# Fitting a helical minibinder to CheW

An asparagine sits on a strand of the chemotaxis protein CheW from Ferrimicrobium, offering hydrogen bonds beside a hydrophobic patch and a proline-rich loop. This surface is the target of a 63-residue minibinder.

Target sequence: MSESEQFCTLFIGEYRCAVSVLSVLEVLSCQRLTPIPLAPNTVAGLLNLRGQILTVLDLRASLLDPGYEVSESPMILVLERDGQPLAFLVDAIGDVIQPSSDELLPPPETIPPRLRRLTTAVIHQGDLITLVFDAERVAQAGCAA

Starting design: SSPFERLFERFDDLLEESLMELAEEFRRNGGTYEEFMDAVNGLQDFYSDRYREQLRELRRRNQ

This is the structural model for those sequences.
Amino acid sequence: MSESEQFCTLFIGEYRCAVSVLSVLEVLSCQRLTPIPLAPNTVAGLLNLRGQILTVLDLRASLLDPGYEVSESPMILVLERDGQPLAFLVDAIGDVIQPSSDELLPPPETIPPRLRRLTTAVIHQGDLITLVFDAERVAQAGCAA
Amino acid sequence: SSPFERLFERFDDLLEESLMELAEEFRRNGGTYEEFMDAVNGLQDFYSDRYREQLRELRRRNQ
Repeated sequence: MSESEQFCTLFIGEYRCAVSVLSVLEVLSCQRLTPIPLAPNTVAGLLNLRGQILTVLDLRASLLDPGYEVSESPMILVLERDGQPLAFLVDAIGDVIQPSSDELLPPPETIPPRLRRLTTAVIHQGDLITLVFDAERVAQAGCAA
Repeated sequence: SSPFERLFERFDDLLEESLMELAEEFRRNGGTYEEFMDAVNGLQDFYSDRYREQLRELRRRNQ
């Protein structure tokens, strides 16, 4: 039997997004962040991940237009790229899903540009739309910011 | 928990506490984002070196 890929869902503002479960190292609450004086607004703080200090990038600030509403309990998503952890602040982490290939469609051109740059597919499950991010592109966006 | 886990947790806690103290110092006295990040790297190196030294001693005792 063939197996379809599993995705960890997450929320950035009003957008439901997903990344491959295989790219996810850890999910943490933001209460573990050390604030950084004078940091750019796209930098949420520092995370001490078992002795490795990571800069946490705020995906809401990076991807959404100003005026977005923020979660009172945001989460930290730690992804892996080439053996290196990268940390991102998101509004929430959702369920793991395993869409069938028929549910994966190309991203429409109507997605806002900053989100579209990360999106490789969309998942349609009834009326529910999920933006599938390429973990590599998310990591590159963190490095450019 | 094992002595290895306790050693790691001790240094993890010390690093966390020192990061908070450093952030407060920069907030109070000023400095640039780059100067702060350089100081953070120094703290990480300091505690990493100390942890490795104590880890080697712990391994020697447990053979």

All structures here are predicted, and every verdict on binding is computed from them rather than measured.

In the starting design, helix 1 of the binder runs from the target's Arg50, past that asparagine, Asn48, to Pro37. Helix 2 covers the target's loop from Ile36 to Pro40 and its strand residues Leu46 and Ile53. Each design below is made from the best design so far and compared with it.

## The binding faces of the helices

Q: What does L15F+F26I, on helix 1, do to the starting design?

A: It makes binding less likely, by the model. The binder's Leu15 originally rests against the target's Gly51 and Ile53, and its Phe26 against the target's Pro37. The mutant cannot be placed reliably. Crowding at position 15 or loss of the ring at 26 could be responsible.

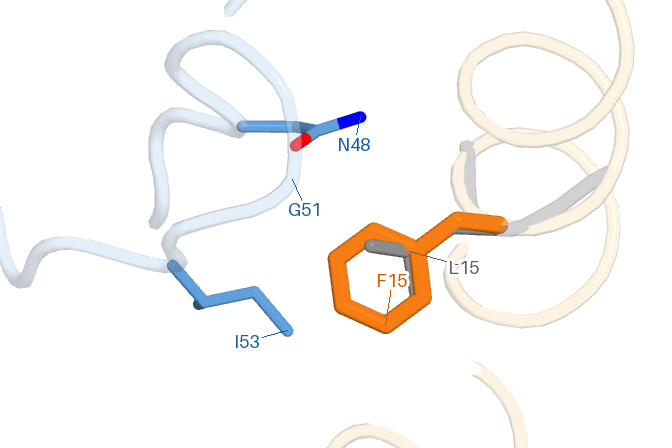
L15F is laid onto the earlier pose near the target's Asn48, Gly51 and Ile53, with the old side chain gray, the new one orange and target residues blue. Only one of the repeated predictions is pictured each time, with dashes for its possible hydrogen bonds; the text goes by what most predictions agree on, which may be fewer bonds.

Q: How does F36L, on helix 2, fare?

A: By the model, this design is less likely to bind. The binder's Phe36 touches the target's Ile36, Pro37 and Leu46, bridging loop and strand, and with leucine no dependable pose emerges. Leucine is also hydrophobic, so the ring's size and shape probably matter.

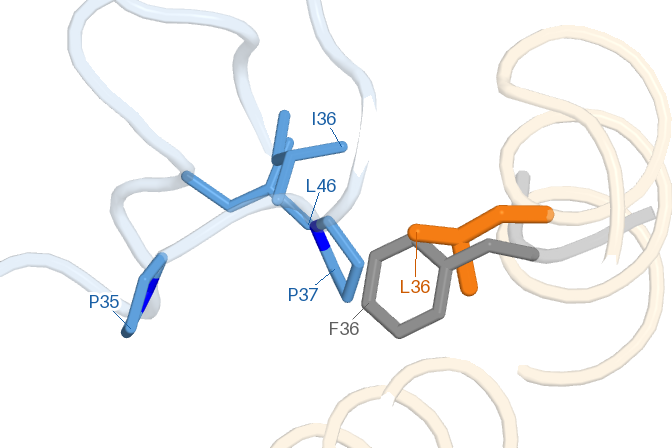
F36L is shown with the target's Pro35, Ile36, Pro37 and Leu46.

Q: What about L15F+A23I, which enlarges two side chains on helix 1?

A: Predicted binding becomes less likely. The binder's Ala23 only grazes the target's Thr34, Pro35 and Pro37, while Leu15 lies against the target's Gly51 and Ile53. The mutant's placement is uncertain. Both designs with Phe15 lose ground, which suggests limited room, though neither isolates that mutation.

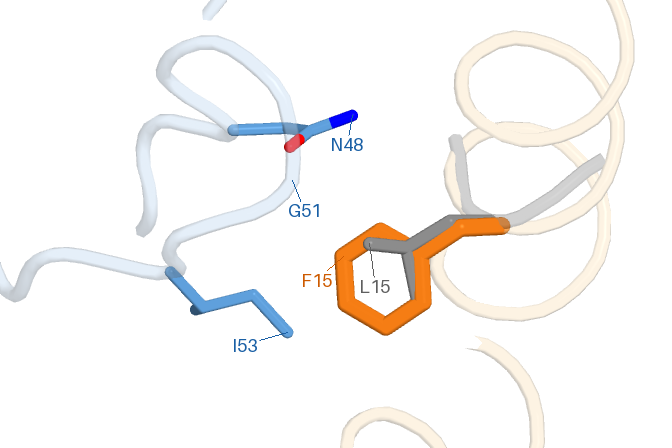
L15F is overlaid on the earlier pose beside the target's Asn48, Gly51 and Ile53.

Q: What happens when R27M removes a charge from helix 1?

A: The model finds the design less likely to bind. The binder's Arg27 only brushes the target's Pro35 and Pro37, and the methionine version has no trustworthy pose. Such faint contacts do not explain the loss.

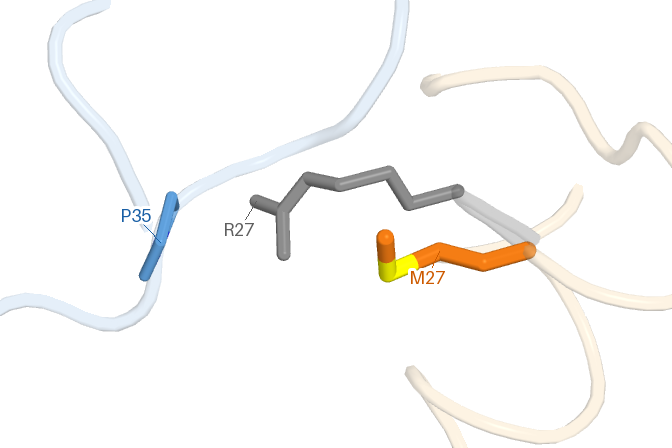
R27M is laid onto the earlier pose next to the target's Pro35.

Q: How does D12Y, earlier on the same helix, compare?

A: It is less likely to bind, by the model. The binder's Asp12 hydrogen-bonds to the target's Asn48 and the backbone of Gly51. With tyrosine the binder finds no clear position, perhaps because those bonds help locate helix 1 in this design.

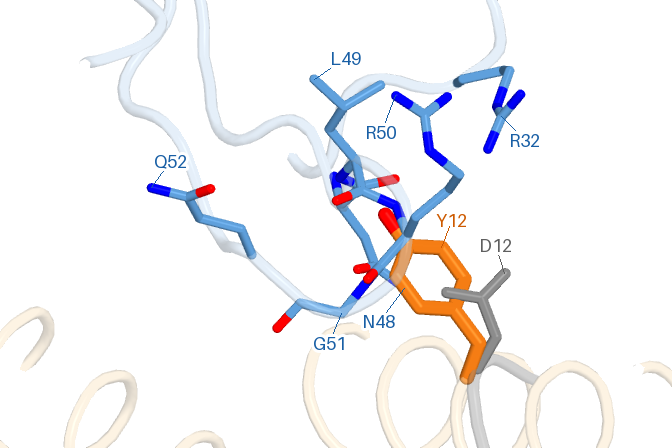
D12Y is overlaid on the earlier pose among the target's Asn48, Arg50, Gly51 and Gln52.

Q: What follows from F36P on helix 2?

A: Binding is less likely in the prediction, so the starting design remains the best so far. The ring that meets the target's Ile36, Pro37 and Leu46 is gone, and the pose is unresolved. Proline also lacks the backbone NH that a helix uses for hydrogen bonding, so it may distort helix 2.

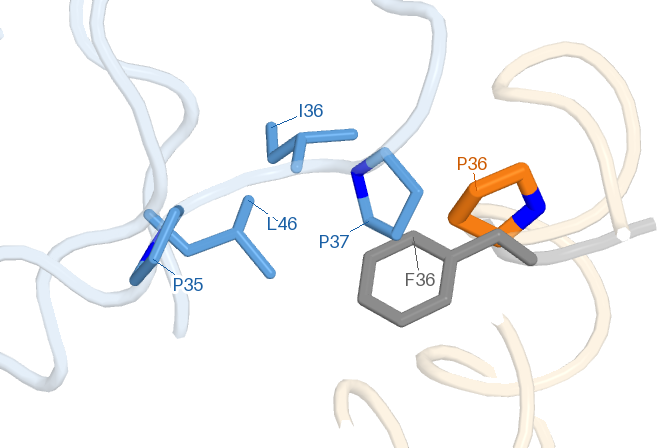
F36P is laid onto the earlier pose by the target's Pro35, Ile36, Pro37 and Leu46.

## Helix 2 and the target's strands

Q: What does V40A, which shortens a side chain on helix 2, change?

A: The design is more likely to bind, by the model, and V40A is carried forward. The binder's Val40 presses on the target's Leu46 and Ile53, which alanine hardly reaches. The binder's Leu15 and Leu19 also lose their packing against Ile53. Lost contacts do not explain a gain, but a smaller residue may let the helices settle more comfortably.

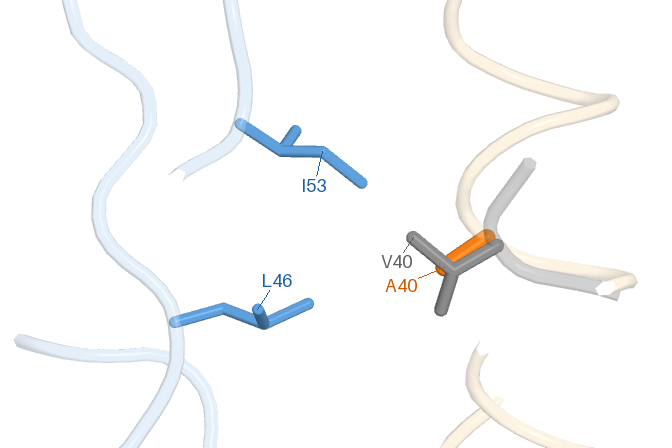
V40A is shown with the target's Leu46 and Ile53.

Q: One turn along, what is the effect of Q44H?

A: The model makes this design far less likely to bind. The binder's Gln44 lies against the target's Gln52 and hydrogen-bonds to the backbone of Ile53, while histidine yields no reliable pose. A strand's backbone offers little give, and the shorter, stiffer histidine probably cannot match the geometry of glutamine's amide.

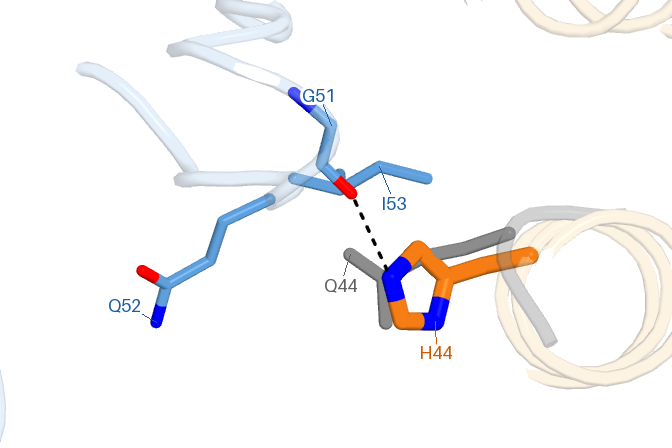
Q44H appears beside the target's Gly51, Gln52 and Ile53.

Q: How does N41Y+S48N, also on helix 2, turn out?

A: Binding becomes more likely, by the model, and both mutations are kept. The binder's Asn41 only skims the target's Ile53, whereas Tyr41 packs against it. The binder's Ser48 has no lasting contact, but the longer asparagine hydrogen-bonds to the backbone of the target's Gly51. Either new contact, or both, could account for the gain.

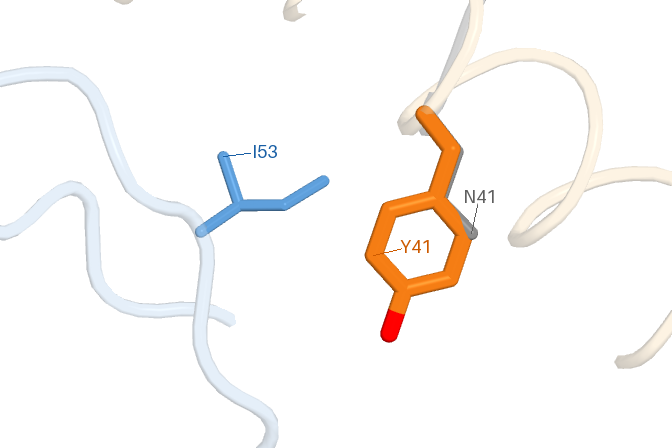
N41Y is shown with the target's Ile53.

## The polar patch and the rim

Q: Back on helix 1, what comes of E16N?

A: This design is more likely to bind, by the model, and becomes the best so far. The binder's Glu16 makes only glancing contact with the target's Arg32, Thr34 and Asn48. Asn16 both hydrogen-bonds to the target's Asn48 and rests against it, so a shorter polar side chain seems to suit the gap.

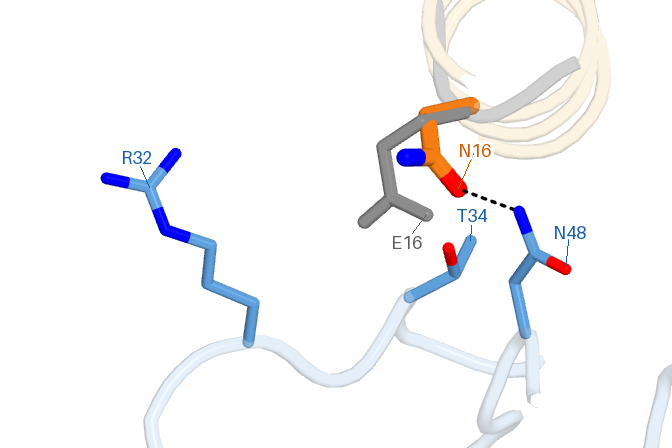
E16N is shown among the target's Arg32, Thr34 and Asn48.

Q: What about G31R+Y41V, in the binder's loop and helix 2?

A: The pair leaves the design less likely to bind in the model. Gly31 grazes the target's Leu38, and Arg31 only grazes Pro37 and Leu38. Val41 gives up the packing of Tyr41 on the target's Ile53. That is a plausible cause, but replacing the loop glycine may cost something too.

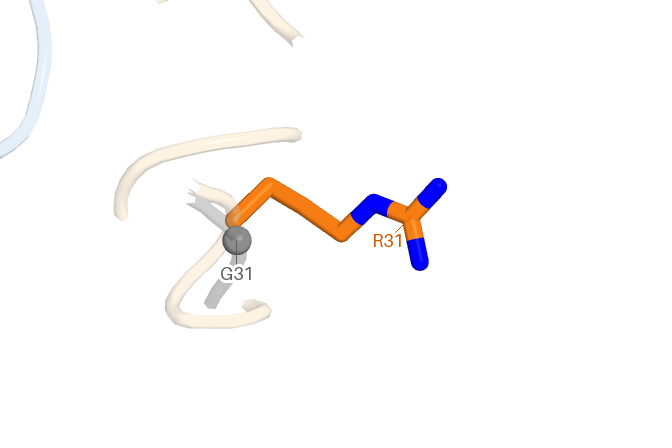
G31R is shown with no target residue close enough to draw.

Q: How does the design respond to R27E, a charge reversal on helix 1?

A: It is about as likely to bind, by the model, and Arg27 stays. Either side chain just brushes the target's Pro37, although the mutant loses packing between the binder's Met20 and the target's Thr34. A positive charge seems unnecessary here, which leaves the R27M result unexplained.

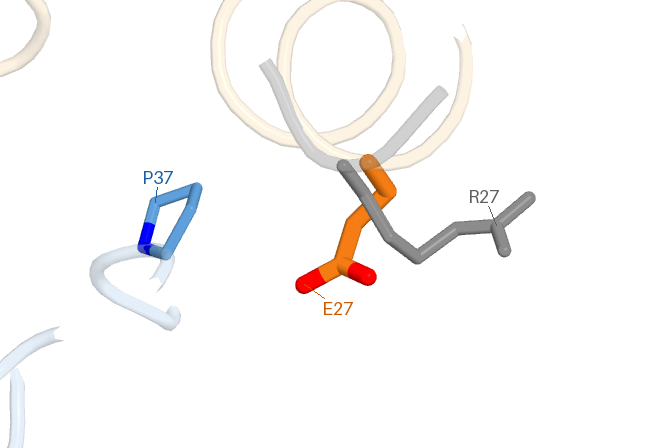
R27E appears next to the target's Pro37.

## Along the helices and their connecting loop

Q: What does L15N+F36K, with one mutation on each helix, do?

A: By the model, binding is far less likely. In the best design so far, Leu15 lies against the target's Asn48 and Gly51, and Phe36 against the target's Ile36, Pro37 and Leu46. The mutant has no credible pose. Burying lysine's charge on a hydrophobic patch is probably costly, though Asn15 may share the blame.

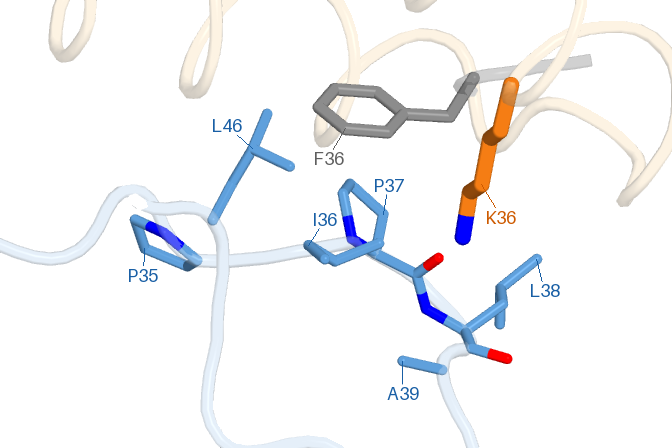
F36K is overlaid on the earlier pose near the target's Ile36, Pro37, Leu38 and Leu46.

Q: And E9D, near the start of helix 1?

A: The predicted likelihood of binding is essentially unchanged, and Glu9 stays. Neither glutamate nor aspartate keeps a contact with the target, so shortening the side chain while retaining its charge has little to disturb.

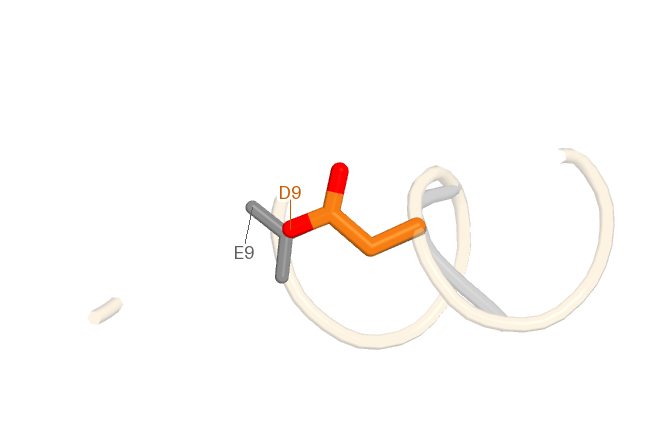
E9D is shown without target residues, as none is near enough.

Q: How does D12Y fare when made in the best design so far?

A: This time the design is about as likely to bind, by the model, and Asp12 is retained. Tyr12 trades the hydrogen bond to the target's Asn48 for packing against it, and the binder's Leu19 loses its packing on the target's Leu46. The same mutation hurts the starting design, so contacts added since, such as those of the binder's Asn16, may make Asp12 dispensable.

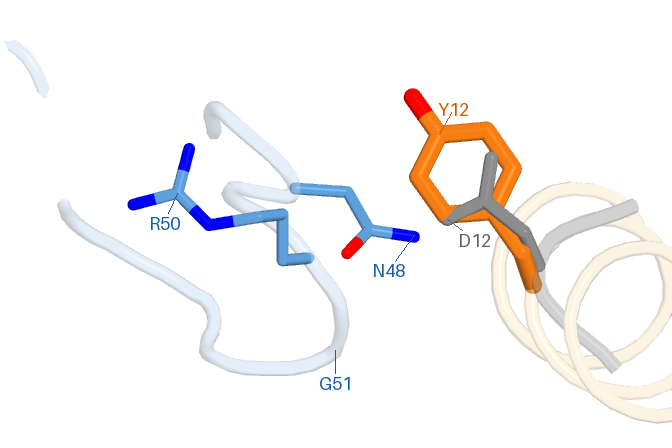
D12Y is shown with the target's Asn48, Arg50 and Gly51.

Q: What happens with G31P, in the loop between the helices?

A: The design is far less likely to bind, by the model. Glycine and proline both merely skim the target's Leu38, so the contacts offer no explanation. Glycine can adopt backbone angles that other residues, especially proline, resist, and the turn may need them. That would also fit the result for G31R+Y41V.

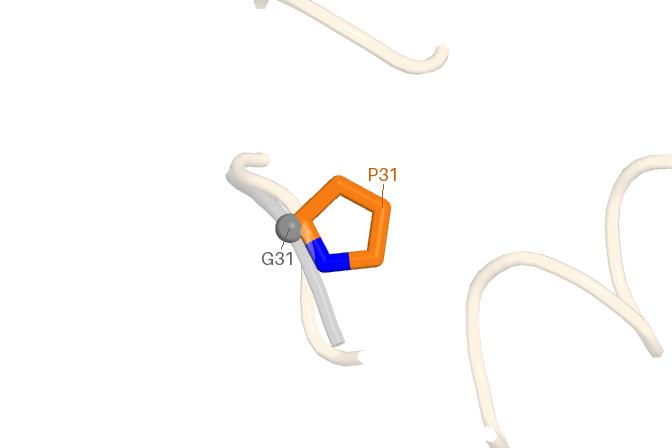
G31P is shown with no target residue within drawing distance.

Q: What is the effect of N16D, which swaps an amide for an acid?

A: The model rates binding about equally likely, and Asn16 stays. Asp16 keeps both the hydrogen bond and the packing with the target's Asn48, and the binder's Asp12 gains a backbone hydrogen bond to that residue. Since aspartate matches asparagine while glutamate trails it, length appears to matter more than charge.

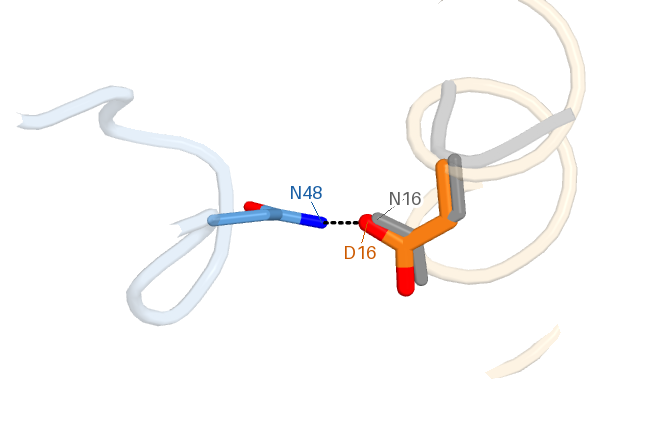
N16D appears beside the target's Asn48.

Q: How does N16G+F36Y compare?

A: It is far less likely to bind, by the model. Gly16 loses the hold on the target's Asn48, and Tyr36 packs against the target's Ile36 but no longer Pro37 or Leu46. The binder's Leu19 shifts from the target's Leu46 to Ile53, and the binder's Met37 comes off the target's Ile36. The added hydroxyl may sit poorly on the hydrophobic patch, and glycine may loosen helix 1, but the two effects cannot be separated.

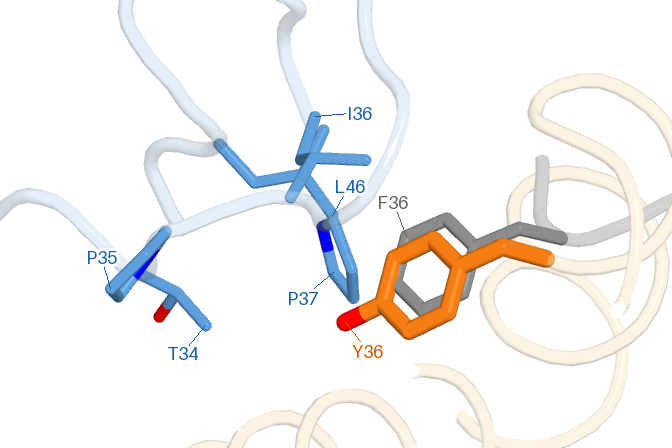
F36Y is shown with the target's Thr34, Pro35, Ile36, Pro37 and Leu46.

## The whole interface

The best design overall carries E16N+V40A+N41Y+S48N. By the model, it is far more likely to bind than the starting design, and its interface is predicted with confidence.

Final sequence: SSPFERLFERFDDLLNESLMELAEEFRRNGGTYEEFMDAAYGLQDFYNDRYREQLRELRRRNQ

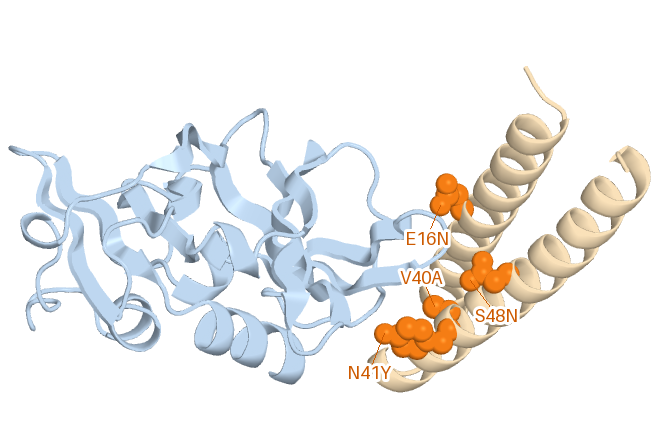
The final complex shows the target in pale blue and the binder in pale orange, with side chains that differ from the start as orange spheres.

The predictions favor a binder that covers the target's proline-rich loop and neighboring strands with hydrophobic side chains. Phenylalanine at binder position 36 spans the target's Ile36, Pro37 and Leu46, flanked by the binder's Leu19, Met20, Phe26, Tyr33 and Met37. A small alanine is preferred to valine at position 40. Farther along, the binder's Leu15 lies against the target's Asn48 and Gly51, and the binder's Phe8 against the target's Arg50.

They also favor polar side chains of suitable reach: asparagine or aspartate at binder position 16 for the target's Asn48, and glutamine at 44 for the backbone of the target's Ile53. Tyrosine at 41 and asparagine at 48 of the binder are favored as a pair, meeting the target's Ile53 and Gly51. Position 12 accepts aspartate or tyrosine once the other mutations are in place.

The predictions argue against replacing the binder's Phe36, against histidine at 44 and against proline in place of the loop's Gly31. Methionine at 27 is disfavored in the starting design for no evident reason. Changes to Leu15 and valine at 41 also call for caution, although they are tested only alongside other mutations.